A Minibinder for the DjlA N-terminal Domain-Containing Protein

The starting design was a helical minibinder of 94 residues, set against a largely helical surface of the co-chaperone DjlA N-terminal domain-containing protein from Hyphomicrobiales. No affinity experiments underlie this account; structures and outcomes alike are predictions.

Target sequence: MMTPTDNTPDPTPGSSLALSPQAAVMFCLLAVAQADGPVCARELALIARLVDTPETGDTSSLALARDLLGAEDGLESGLVLVCAALDRARRAQAYALAADFVMLNAQITPEEMRLLDILAENFRLNPLTRAAIDTAAQIRLAPELEHYD

Starting binder sequence: SRKAEAVRFLLEAAVQVFRAAGAPAEQLRELEELRDEHAERVEELEGDDEGQDEAADEAVARLRRLLAELPGKFAKFVTLMQWNIDRLMDAVNN

The two are predicted to dock like this:
Amino acid sequence: MMTPTDNTPDPTPGSSLALSPQAAVMFCLLAVAQADGPVCARELALIARLVDTPETGDTSSLALARDLLGAEDGLESGLVLVCAALDRARRAQAYALAADFVMLNAQITPEEMRLLDILAENFRLNPLTRAAIDTAAQIRLAPELEHYD
Amino acid sequence: SRKAEAVRFLLEAAVQVFRAAGAPAEQLRELEELRDEHAERVEELEGDDEGQDEAADEAVARLRRLLAELPGKFAKFVTLMQWNIDRLMDAVNN
């Protein structure tokens, strides 16, 4: 349905697409996971664990996020929609989930770290708030970051 | 100063990360001493923002050396903490 309705309570100016908060969070996680190559099954399973939703349970948010990310300039245009969909508190939550993904992923790559920088910039996170989120993640996830001897 | 307060936060956070990760007792003790020394130095330099900024730079340099002393099995934590330091210091130096 491409026709706007007069019952839309919070339309985004100049856009006929609005993301649910769930799709916006999914977009952020997929963007980080895709930063250095196609998203593999293990990464999808990690994302599903982080959002506490079975990978096959809510496919509409995942499918929409994949479509947006795959478009030309999809990261930049999709982040505009994400910022419209998430208030300040939810932006911090989305960033925290993305940081958890990076820390729990098998390898930490410069591309993933750059994506976290991009998210923090687009969400306009205060640097101390960002540092608190990142540090809290390291504290919370330390038991799962098993040492490899 | 903003830098000195940011570094105060960073040092407390680093202590908590070292504890959670099970860092060796010697490095944890040295980090706790660094945290306490910086907090005292900032109080001594109240009203002296330039002096506080210099103390903060010295504390960060010491923190980076402590991270470099950690055994190789902590490499992932060292990478993440160095990244946190870089981002926070870039923000407060601008």

Two binder helices faced the target. On helix 1, F9, A13, Q16, V17 and A20 lay along the target helix spanning A131 to I139. On helix 4, K76 and L80 met the target's M103 and I108, W83 and R87 lay by M113 and D117, and L88 and A91 covered P127. Throughout, residues numbered above 100 are the target's and the rest are the binder's. Each mutation was made on the current lead, the best design so far.

1. F9Y added a hydroxyl to the helix 1 ring that rested on the target's A131 and A132. Applied to the starting design, it was predicted to disfavor binding strongly. The binder could no longer be placed reliably, so there were no new contacts to read. Plausibly, the small nonpolar patch offered the hydroxyl neither room nor a partner.

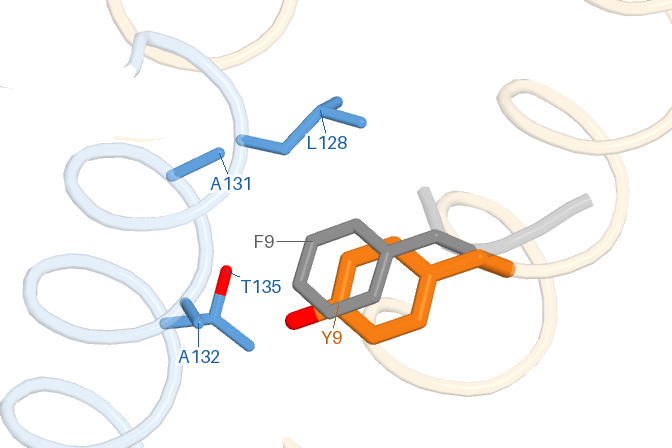
F9Y is shown with the old side chain in gray, the new one in orange, and target residues L128, A131, A132 and T135 in blue. Only one of the repeated predictions is pictured each time, with dashes for its possible hydrogen bonds; the text goes by what most predictions agree on, which may be fewer bonds.

2. Q16Y put an aromatic ring where a helix 1 glutamine touched I139. In summary, the prediction was a setback. Tyrosine still met I139, but on helix 4, L80 lost Q138 and L88 lost P127 and L128. Accommodating the ring may have shifted the binder's other contact helix.

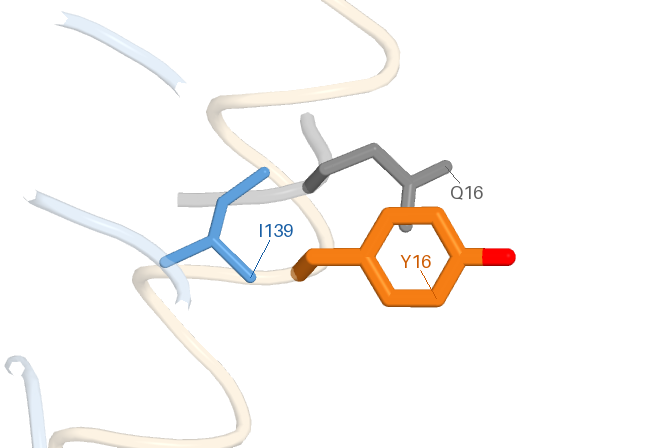
Q16Y is shown beside target residue I139.

3. A6Q lengthened a helix 1 alanine that only grazed L128. With this mutation, predicted affinity fell. Glutamine settled against L128, while the binder's L88 lost both L128 and P127. A polar side chain had apparently gained its contact at the expense of better hydrophobic packing.

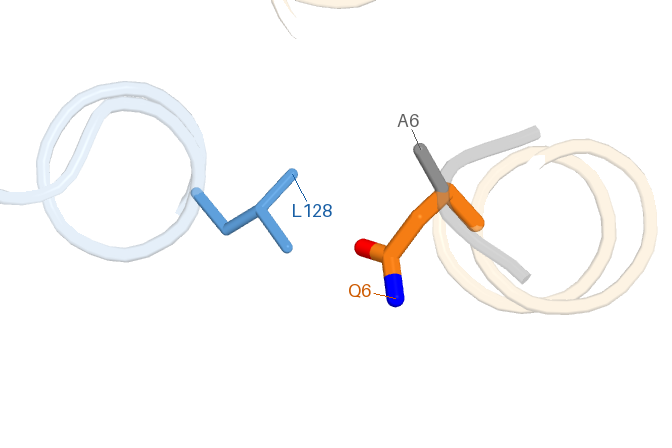
A6Q is shown beside target residue L128.

4. K76Y replaced the helix 4 lysine that hydrogen-bonded to the backbone of M103 and N105 and lay against M103, I108 and L145. Applied to the current lead, it heavily disfavored modelled binding. No dependable arrangement of the complex emerged. The large, rigid ring may not have fitted beside the target loop.

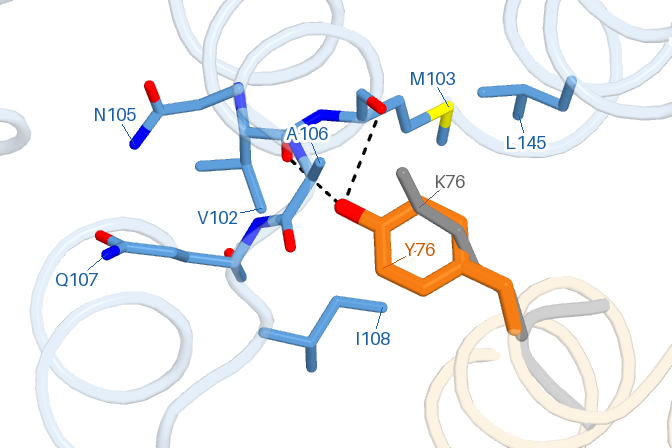
K76Y is shown with target residues including M103, N105, I108 and L145.

5. N84Q added a methylene to a helix 4 asparagine that scarcely reached D134, T135 and Q138. The computed verdict was an improvement, and this design became the current lead. Glutamine hydrogen-bonded to T135, Q138 and the backbone of A131, although the binder's V17 lost I139. The extra length probably brought the same amide group within bonding distance.

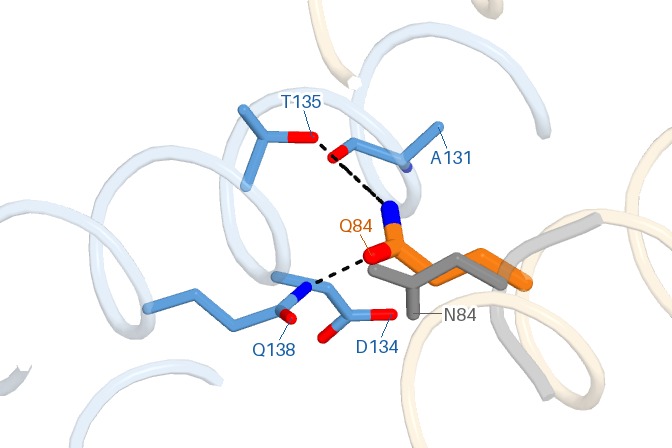
N84Q is shown with target residues A131, D134, T135 and Q138.

6. A20M enlarged a helix 1 alanine that sat against I139. Through this change, the binder's expected affinity fell sharply. Methionine still touched I139 and gained no new partner. Crowding is possible, but the contacts did not explain so large a loss.

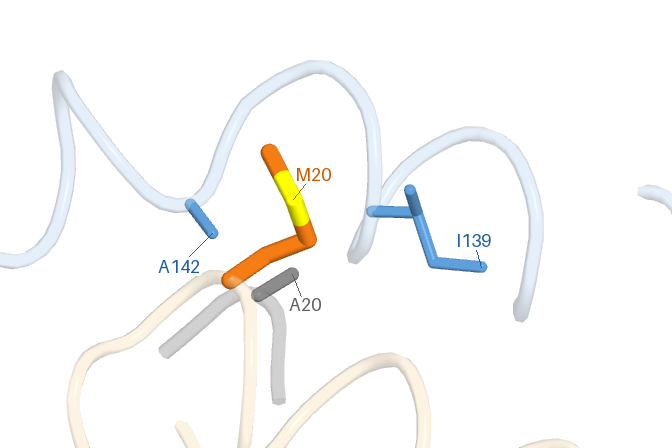
A20M is shown with target residues I139 and A142.

7. R87K changed the helix 4 arginine that formed a salt bridge with D117 and leaned on R130 despite their like charges. Made on the current lead, it was predicted to disfavor binding. Lysine kept the salt bridge but left R130, and the binder's K76 lost a contact with Y148. This suggested that pairing with D117 was not enough, and that packing against R130 mattered.

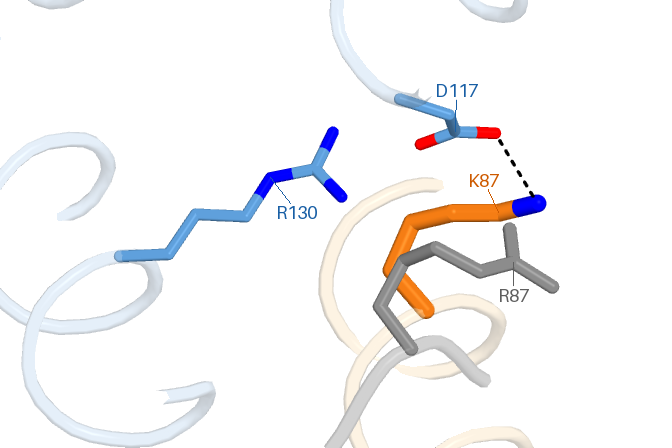
R87K is shown with target residues D117 and R130.

8. K76L removed the amine that bonded to the backbone of M103 and N105, at a position now also touching I108, L145 and Y148. The predicted result was a setback. Leucine kept that packing but could not make the hydrogen bonds. Its particular shape may have offered nothing to offset their loss.

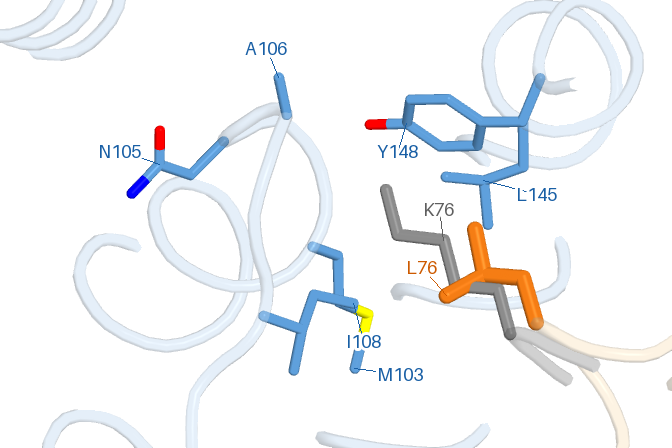
K76L is shown with target residues including M103, N105, I108, L145 and Y148.

9. A13Q placed a longer, polar side chain where helix 1 rested on T135. With the binder so modified, computed affinity dropped steeply. Glutamine touched T135 without gaining a hydrogen bond, and the binder's L88 lost L128. The helices probably approached too closely here to accept the added bulk.

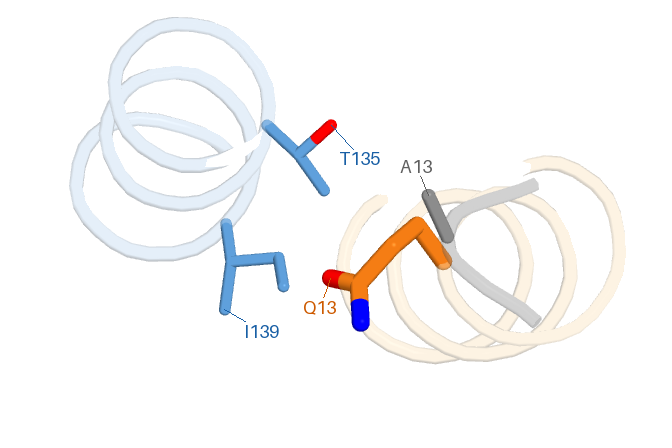
A13Q is shown with target residues T135 and I139.

10. A21D introduced a negative charge at a helix 1 alanine that brushed A142 and E146. Applied to the current lead, it disfavored predicted binding. Aspartate only skimmed Q138, A142 and L145, while the binder's Q16 lost I139 and its F77 lost A142 and L145. An unpaired carboxylate likely disturbed this mostly nonpolar edge.

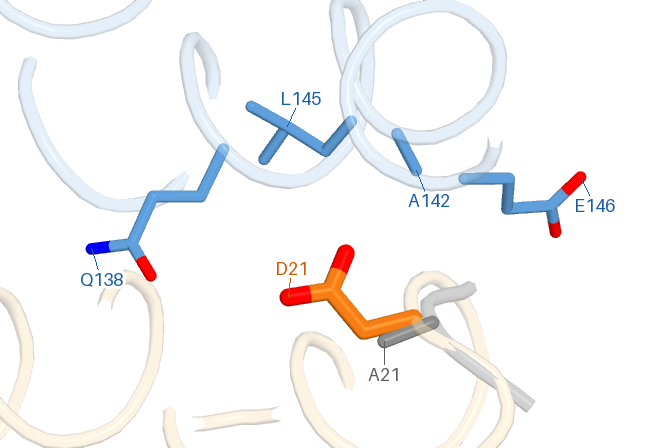
A21D is shown with target residues Q138, A142, L145 and E146.

11. L80M exchanged a branched helix 4 side chain, in contact with M103, I108 and Q138, for a longer, more flexible one. In summary, it was a predicted improvement, and it joined N84Q in the current lead. Methionine touched M103, D134 and Q138. Nearby, the binder's F77 and M81 gained Q138 and T79 gained I108, though K76 lost L145. The unbranched chain may have let helix 4 settle more snugly.

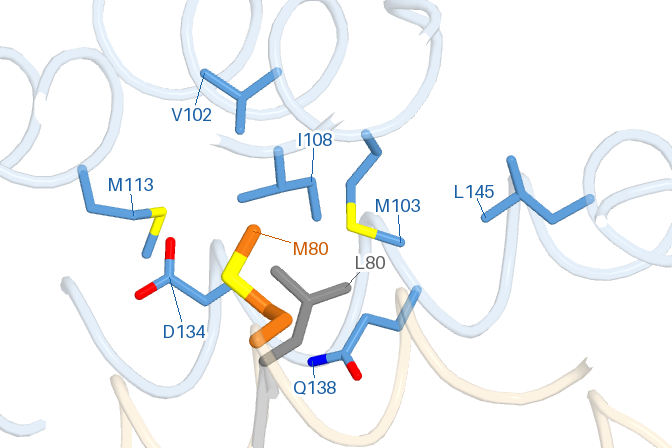
L80M is shown with target residues including M103, I108, D134 and Q138.

12. W83R put a positive charge in place of the helix 4 tryptophan lying on M113. Through this mutation, modelled affinity declined. Arginine kept the M113 contact but formed no salt bridge with nearby D117, and contact with I108 passed from the binder's T79 to M80. The broad indole ring was probably a better cover for the target's methionine.

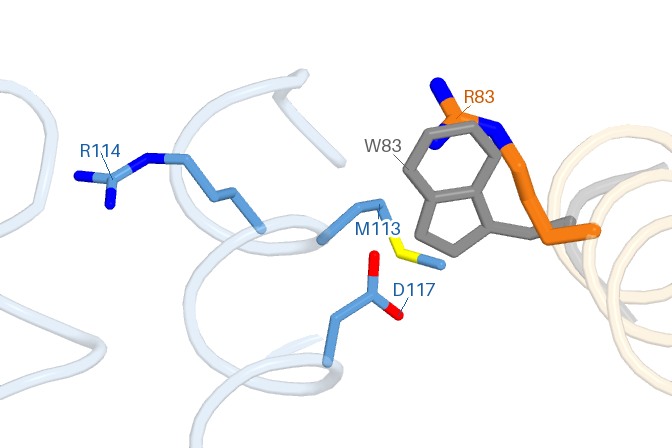
W83R is shown with target residues M113, R114 and D117.

13. R87Y substituted a neutral aromatic residue for the arginine that paired with D117 and sat close to the positive R130. Applied to the current lead, it was predicted to favor binding and was carried forward. Tyrosine lay against R130 and A131 and hydrogen-bonded to their backbone and to D134. The binder's W83 gained packing and a hydrogen bond with D117, M80 gained I108, and M81 lost Q138. Relief of charge repulsion and the new contacts likely outweighed the lost salt bridge.

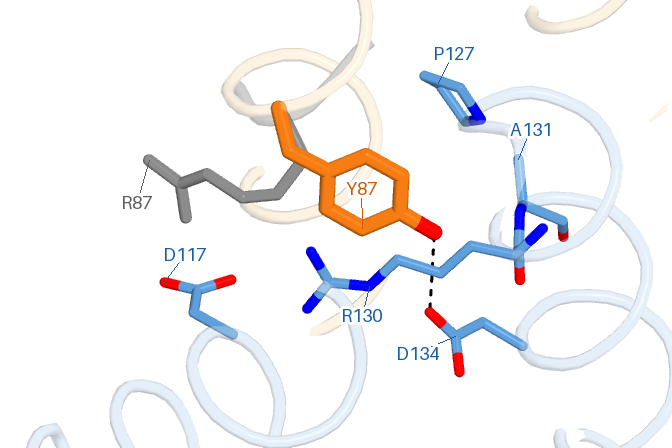
R87Y is shown with target residues D117, P127, R130, A131 and D134.

14. K76V shortened the lysine that still bonded to the backbone of M103 and N105 and touched I108. The computed verdict was a neutral change, and the current lead kept lysine. Valine met M103 and L145 without hydrogen bonds, so those bonds were apparently dispensable here. Its compact shape may have fitted better than leucine or tyrosine, although each was tried on a different lead.

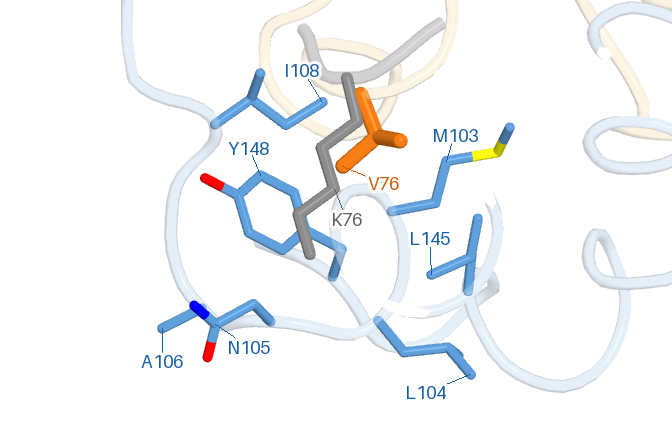
K76V is shown with target residues including M103, N105, I108 and L145.

15. A21L added nonpolar bulk to the helix 1 alanine at the fringe of A142. With this mutation, predicted affinity held steady, and alanine was retained. Leucine made fuller contact with A142. The binder's K76 and F77 gained M103, T79 traded I108 for M113, and M80 lost M113 and D134. The gains and losses seemingly cancelled.

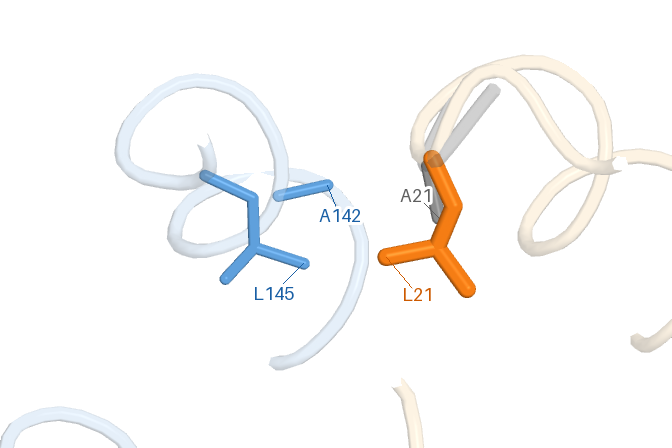
A21L is shown with target residues A142 and L145.

16. Y87Q put a flexible amide in place of the tyrosine that engaged R130, A131 and D134. Made on the current lead, it disfavored computed binding. Glutamine hydrogen-bonded to D117 instead, and the binder's L88 lost A131 while K73 gained D149. As with lysine here, reaching D117 appeared a poor substitute for lying against the helix bearing R130.

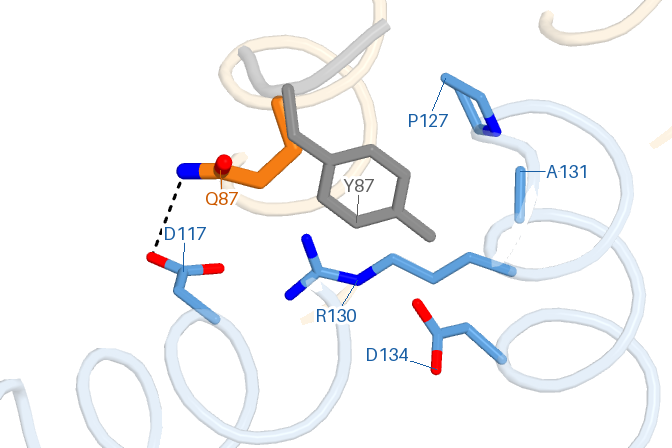
Y87Q is shown with target residues D117, P127, R130, A131 and D134.

The best design overall was L80M/N84Q/R87Y. It was predicted to bind far better than the starting design, and its interface was modelled with confidence.

Final binder sequence: SRKAEAVRFLLEAAVQVFRAAGAPAEQLRELEELRDEHAERVEELEGDDEGQDEAADEAVARLRRLLAELPGKFAKFVTMMQWQIDYLMDAVNN

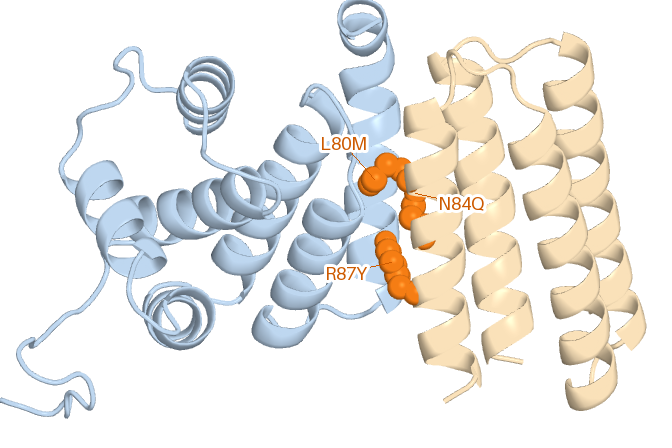
The final complex is shown with the target in pale blue, the binder in pale orange and the L80M/N84Q/R87Y side chains as orange spheres.

For this target, the predictions favored a helix 4 that combined close packing with neutral hydrogen-bonding groups. That meant a flexible hydrophobic methionine at 80 among M103, I108 and M113, and tryptophan at 83 against M113 and D117. It also meant an amide at 84 long enough to reach A131, T135 and Q138, and tyrosine at 87 along R130, A131 and D134. The binder's F77, L88 and A91 supplied nonpolar packing on either side, though they were never varied. Position 76 accepted lysine or valine, but fared worse with leucine and far worse with tyrosine.

On helix 1, the predictions favored keeping phenylalanine at 9, glutamine at 16 and small alanines at 6, 13 and 20, with alanine or leucine at 21. They argued against extra bulk where that helix lay close to the target, a negative charge at 21, and positive charges at 83 or 87.